# Reviewing a helical minibinder against UPF0212 protein EF808_07920

The surface this minibinder covers is a largely nonpolar stretch of β-strands, adjoined by a loop rich in cysteine, proline and methionine. It belongs to the archaeal UPF0212 protein EF808_07920, and the 87-residue binder lays two helices across it. Every structure and binding outcome here is computed, and none comes from an experiment.

Target sequence: MNYLVVLEVPVVLRNVGTRDDAANIAISQVGKKLKRVNLEYVKIDIGASQCPMCSGLFSSAFVVGKMGLVGVYLTMKVFNAENEKHAENIAKSSIGRALKDVPLKTYDIERLKE

Starting binder: SSKIKIKLKKLKKEFEAIQKELQKLLMKLMELYKKAEENEEEEEEGEGSEEEIEKEEKKLLKKFFELNSKLIKVFKKYKKAEEEEEN

This is the structural model for those sequences.
Amino acid sequence: MNYLVVLEVPVVLRNVGTRDDAANIAISQVGKKLKRVNLEYVKIDIGASQCPMCSGLFSSAFVVGKMGLVGVYLTMKVFNAENEKHAENIAKSSIGRALKDVPLKTYDIERLKE
Amino acid sequence: SSKIKIKLKKLKKEFEAIQKELQKLLMKLMELYKKAEENEEEEEEGEGSEEEIEKEEKKLLKKFFELNSKLIKVFKKYKKAEEEEEN
């Protein structure tokens, strides 16, 4: 069975001045680490979307003083998993190898129909 | 339909409530970082204070990312309900 697994990666950055810089730096750092282990196909997202409730762009990037706080969402297709838990373990193992010592939380798992 | 409009109104209230909690956490983090800066300038022997600040920072960051994850899920539910209204 095939699954889409979304993992949340908390990224804390020092010496950032704007939310856009925090977001761009976080995406770049995560992307470079994924590339080193041939995980370029993993989708990187910061949860940005037009917000119908607040008339602006909603995103997972914040700046507090000079610290950037970014929730990065990584979407990985996992093929030929036995179940949801197996797919979760594969995603955490693969992405954890790229993003050493970073807590990975499962945000969502969706079974793909094929 | 009025059921979808009621659902959207409830989700908007939940979204706004979580945003308010996140703002409170951001304010607490700001105060914590300001306190850490003041300790460095005063050259205090606050090694225990430094350890307490780091412990509190980890606690606040954990809560912050947990609330932010919940906020995104509420937003996603809102978008789905909005699509149902259009159909």

At the start, binder K12, F15, F75 and Y78 gather around the target's C51–M53 loop, while binder L26, M30, Y33, L61, F64 and F65 cover the strands around target F62, V64 and L69. Each variant is built on the best design so far, the incumbent, and compared with it.

## 1. K12Q+F15E

Engineered into the starting design, K12Q+F15E greatly loosens predicted binding. In helix 1, binder K12 rests against target M53, and F15 against C51, M53 and F58. The variant has no reliable placement. Putting a charge on this greasy patch is a plausible cause, though the two changes are not separated.

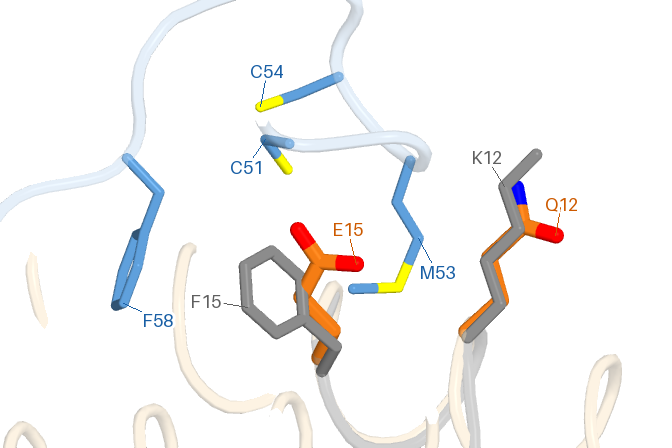
K12Q+F15E laid onto the earlier pose near target C51, M53, C54 and F58, with old side chains gray, new ones orange and target residues blue. Throughout, dashed lines are the polar contacts of just the one model drawn; a bond that most other predictions lack is treated as absent in the text.

## 2. F64L+K76F

With F64L+K76F applied, binding is expected to fall sharply. Binder F64, in helix 2, lies against target F62 and L69, whereas K76 has no lasting contact. No convincing complex emerges. Leucine may cover those residues poorly, but the new phenylalanine could also be responsible.

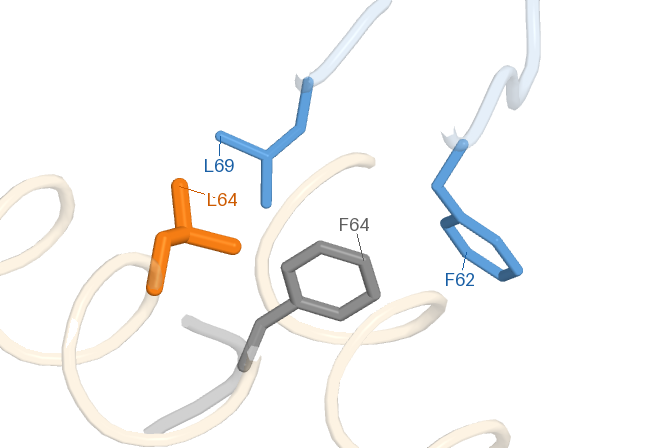
F64L beside target F62 and L69.

## 3. E37D

The E37D variant is predicted to stabilize binding. Neither glutamate nor the shorter aspartate at this helix 1 position holds a steady target contact, so the contacts leave the gain unexplained. The variant becomes the incumbent.

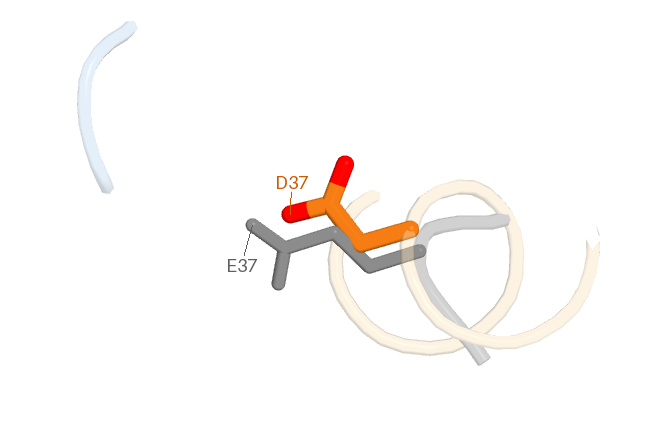
E37D, with no target residue close enough to be drawn.

## 4. L61Q

The computed binding verdict on L61Q is much worse. Binder L61 in helix 2 meets target V12 and L69, and with glutamine the binder finds no dependable pose. A polar amide is probably a poor partner for these aliphatic side chains.

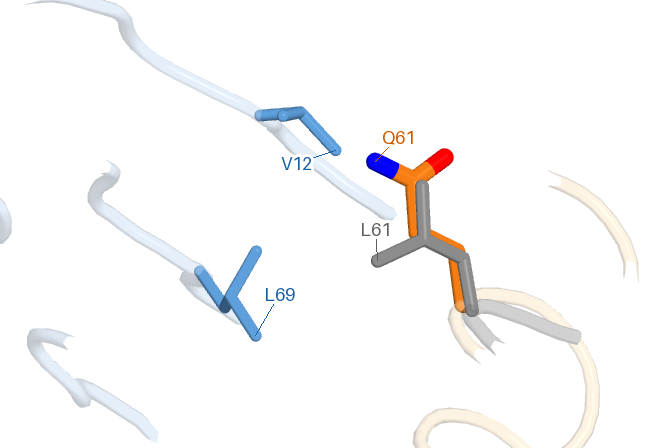
L61Q laid onto the earlier pose beside target V12 and L69.

## 5. L26Q+L29P

Built into the incumbent, L26Q+L29P severely loosens predicted binding. Binder L26 touches target F62 and V64, and L29 also touches V64. The variant's placement is uncertain. Glutamine adds polarity to a nonpolar contact and proline can break helix 1, so either could account for the loss.

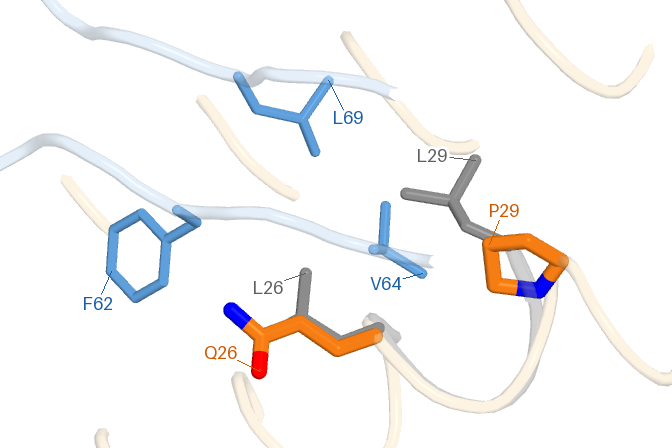
L26Q+L29P laid onto the earlier pose near target F62, V64 and L69.

## 6. E82D

With E82D applied, modelled binding is greatly reduced. Both acids, near the end of helix 2, only graze target P52. Elsewhere, binder F65 loses target L69, V70 and G71, while helix 1 gains contacts with F62, M67 and L69. This suggests a shifted pose, but nothing at position 82 explains it.

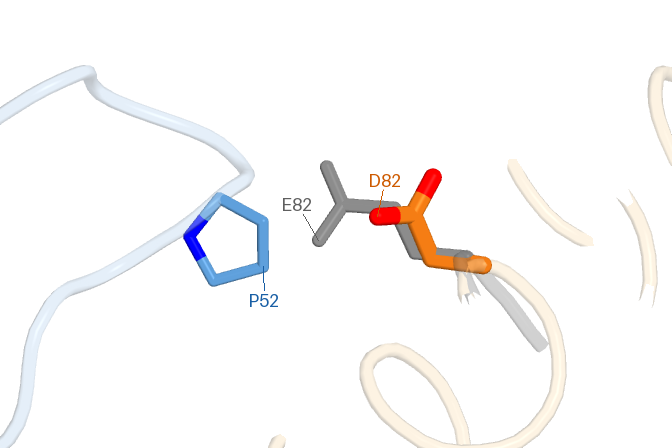
E82D near target P52, with the old binder laid onto the new pose.

## 7. I72P

I72P is predicted to be strongly destabilizing for binding. Binder I72 sits against target F58, Y73 and Y107, and the proline variant cannot be placed with confidence. Lacking a backbone amide hydrogen, proline likely distorts helix 2 within the interface.

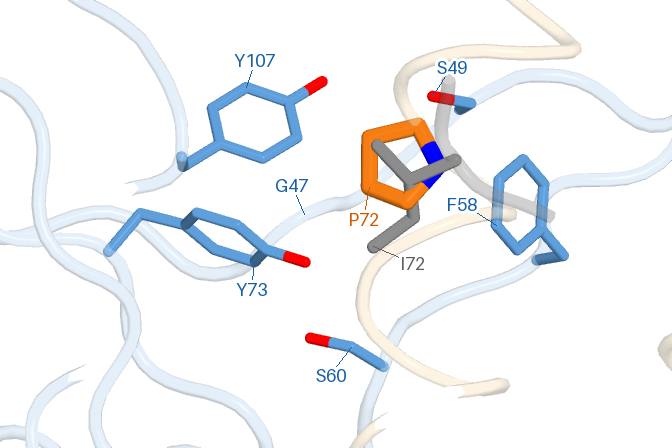
I72P among target G47, S49, F58, S60, Y73 and Y107.

## 8. F75L

For F75L, the predicted binding verdict is steady. Binder F75 spans target S49, C51, P52, M53 and F58, whereas leucine keeps only P52 and F58. Binder F15 also loses target F58, and N68 loses F62. A smaller hydrophobe apparently suffices at this loop, but the incumbent stays.

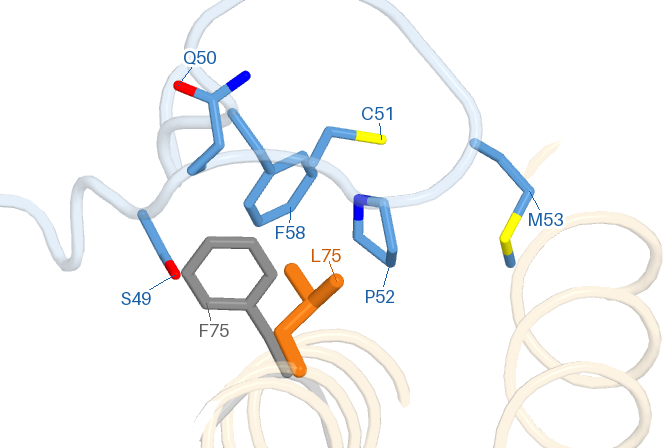
F75L beside target S49, Q50, C51, P52, M53 and F58.

## 9. K12R+F65L

Introduced together, K12R+F65L tightens predicted binding. Binder position 12 keeps its contact with target M53. At 65, phenylalanine covers target P10, V12 and L69–G71, while leucine lies against E8–P10 and P103–K105.

Binder L22, L26 and L29 gain target F62, L69 and M67 respectively, while L61 loses L69, N68 loses F62 and I72 loses F58. The smaller side chain may let the helices settle differently, although neither change is tested alone. Both carry forward.

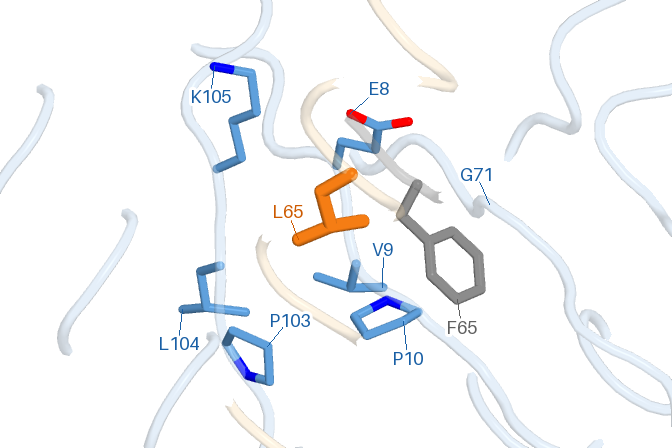
F65L among target E8, V9, P10, G71, P103, L104 and K105.

## 10. L26I

With L26I applied, binding is expected to hold. Isoleucine retains target F62 and V64 but gives up L69, and binder I72 regains target F58. Nonpolar character seems to matter more here than branching. The incumbent keeps leucine.

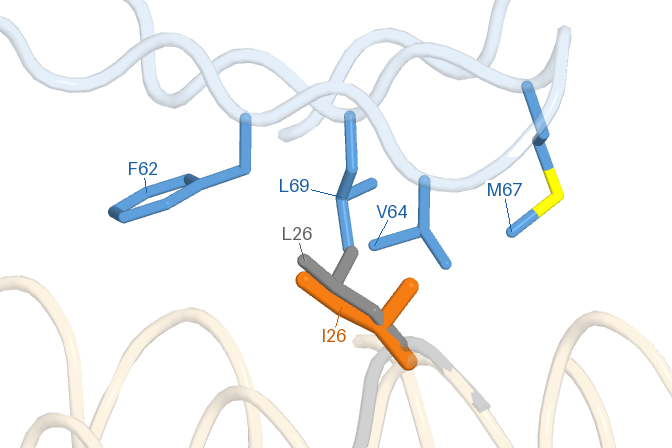
L26I near target F62, V64, M67 and L69.

## 11. R12M+I72F

The R12M+I72F variant is predicted to be neutral for binding. Methionine adds target P52 to the M53 contact. At binder 72, isoleucine meets target G47 and Y73, whereas phenylalanine spreads over G47–S49 and F58–S60. Binder N68 loses its hydrogen bond to target S60, M30 loses M67 and F75 loses Q50. Gains and losses may cancel, and neither change is kept.

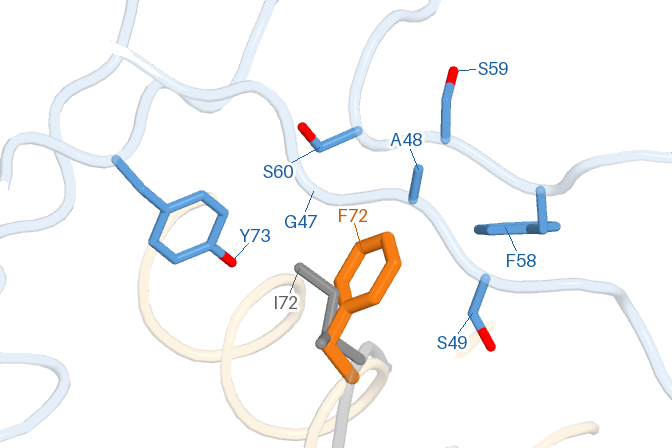
I72F among target G47, A48, S49, F58, S59, S60 and Y73.

## 12. N68L

The computed verdict on N68L is little change in binding. Binder N68 hydrogen-bonds to target E8, S60 and Y73, while leucine nestles against S60, F62, G71 and Y73. Binder S69 picks up a hydrogen bond to E8, and I72 and Y78 gain target F58 and M53. Nonpolar contact seems to compensate for the lost bonds, but asparagine stays.

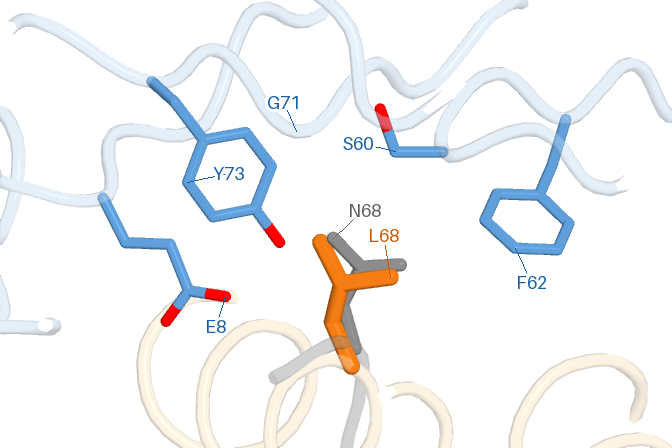
N68L among target E8, S60, F62, G71 and Y73.

## 13. R12I

Engineered into the incumbent, R12I preserves predicted binding. Both side chains lean on target M53, which suggests that arginine's charge is dispensable there. The change is not adopted.

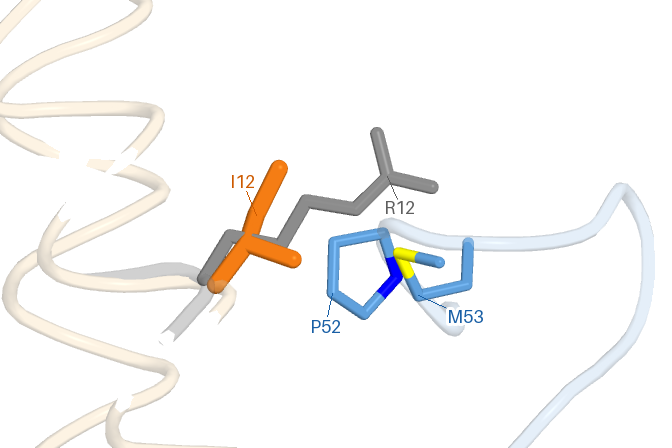
R12I beside target P52 and M53.

## 14. F64W

With F64W applied, modelled binding drops steeply. Binder F64 by now covers target P10, F62 and L69–G71, and tryptophan keeps all but P10. Binder L29 loses target M67, while E66 and S69 reach target K105, the former through a salt bridge. The larger ring probably disturbs a close fit, which the new contacts fail to make up for.

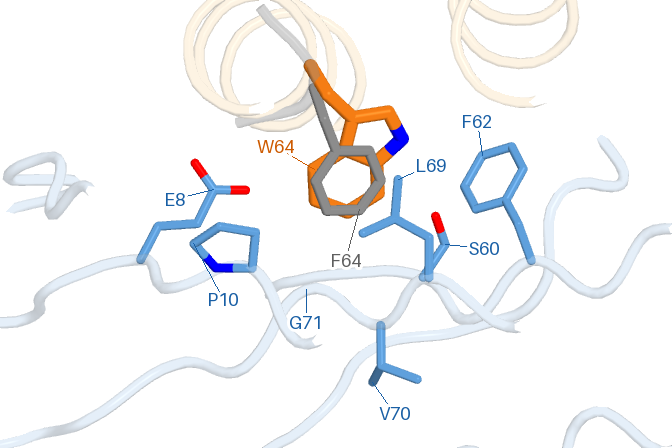
F64W among target E8, P10, S60, F62, L69, V70 and G71.

## 15. L65Y

L65Y is predicted to destabilize binding severely. Binder L65 fits between target E8–P10 and P103–K105, and tyrosine leaves no credible pose. Earlier designs accommodate phenylalanine here, so a ring alone is an incomplete explanation. The hydroxyl's added length and polarity may be the problem.

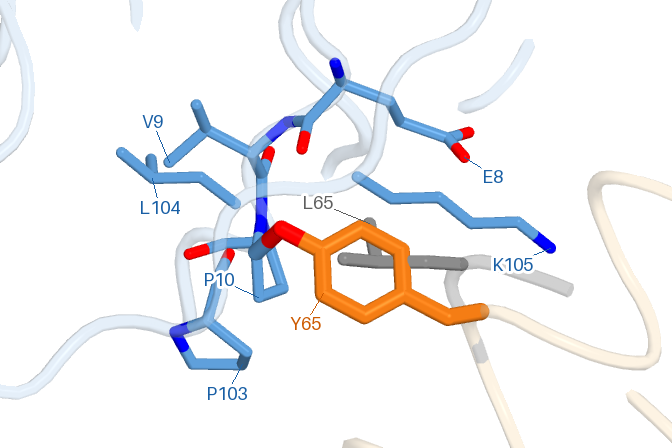
L65Y among target E8, V9, P10, P103, L104 and K105.

## 16. F15Y+K76A

For F15Y+K76A, the predicted binding verdict is about even. Tyrosine keeps binder F15's contacts with target P52 and F58 and adds C51, while alanine gives up K76's faint touch on target Y107. Retaining the ring likely preserves the loop contact. The incumbent stands.

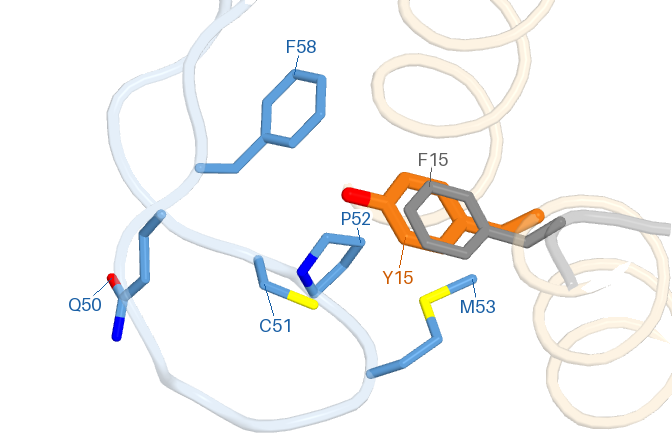
F15Y beside target Q50, C51, P52, M53 and F58.

## 17. I72T

Built into the incumbent, I72T tightens predicted binding. Isoleucine touches target G47 and Y73, whereas threonine hydrogen-bonds to Y73 and rests against both Y73 and Y107. Binder R12 gains a hydrogen bond to the backbone of target M53, and F75 and Y78 also reach M53, though F75 loses Q50. A compact side chain with a hydroxyl plausibly suits the tyrosines and lets the binder seat against the loop. This variant becomes the incumbent.

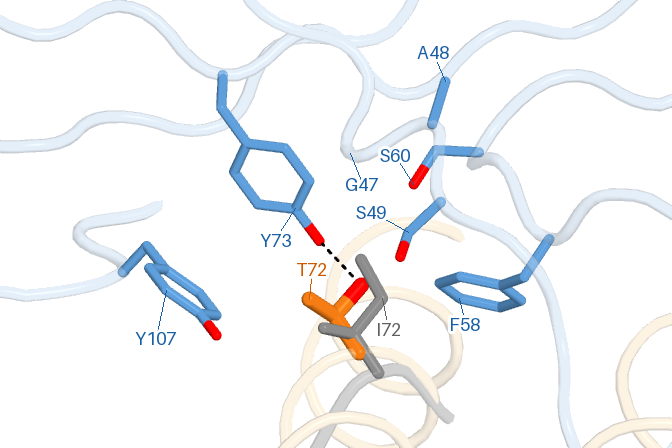
I72T among target G47, A48, S49, F58, S60, Y73 and Y107.

## 18. L29A+T72Y

With L29A+T72Y applied, binding is expected to weaken. Alanine only brushes target M67, which binder L29 contacts steadily. Tyrosine at 72 adds target G47 and F58 to Y73 and Y107 but lacks threonine's hydrogen bond. Either loss could be responsible, and neither change is kept.

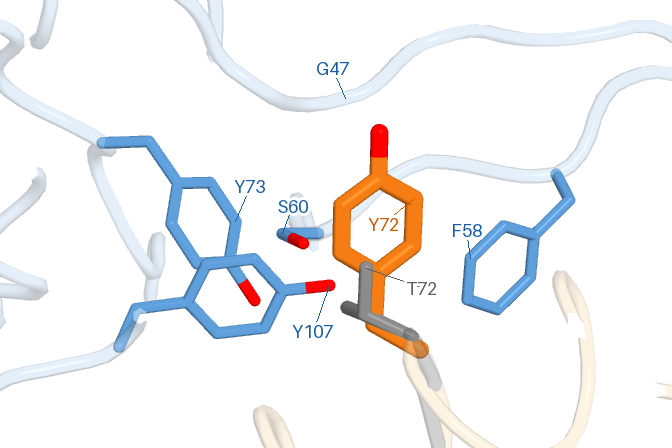
T72Y among target G47, F58, S60, Y73 and Y107.

## What the target wants from a binder

The best design is variant 17, carrying K12R+E37D+F65L+I72T. It is predicted to bind far better than the start, with a confidently modelled interface in which binder D37 now forms a salt bridge with target R14.

Final binder: SSKIKIKLKKLRKEFEAIQKELQKLLMKLMELYKKADENEEEEEEGEGSEEEIEKEEKKLLKKFLELNSKLTKVFKKYKKAEEEEEN

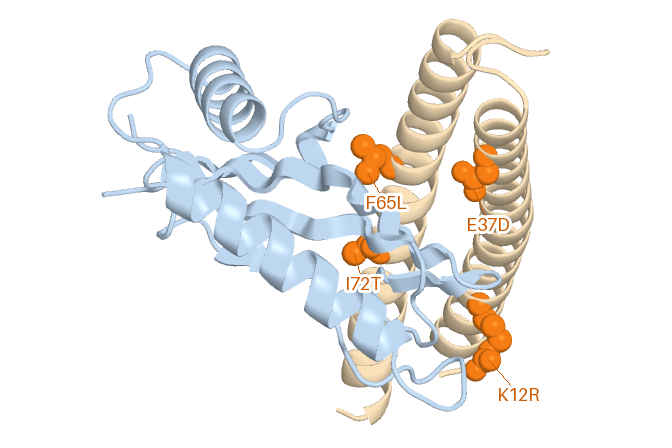
The final complex, with the target pale blue, the binder pale orange and side chains that differ from the start as orange spheres.

The predictions favor a nonpolar core over the target's strands. Binder L26, L29 and M30 cover the patch formed by target F62, V64, M67 and L69, and isoleucine also serves at 26. Binder L61, F64 and L65 surround target P10, with phenylalanine preferred at 64 and leucine at 65. Beside target Y73, they favor a small hydrogen-bonding threonine at binder 72, while 68 accepts asparagine or leucine.

The target's C51–M53 loop and nearby F58 appear more forgiving. They accept phenylalanine or tyrosine at binder 15, phenylalanine or leucine at 75, and arginine, methionine or isoleucine at 12.

The predictions argue against proline in the contacting helices, glutamine at 61, tryptophan at 64 and tyrosine at 65. Polar replacements at 15 and 26 are suspect, though tried only in pairs. Peripheral positions also need checking, since shortening glutamate to aspartate helps predicted binding at 37 and badly harms it at 82.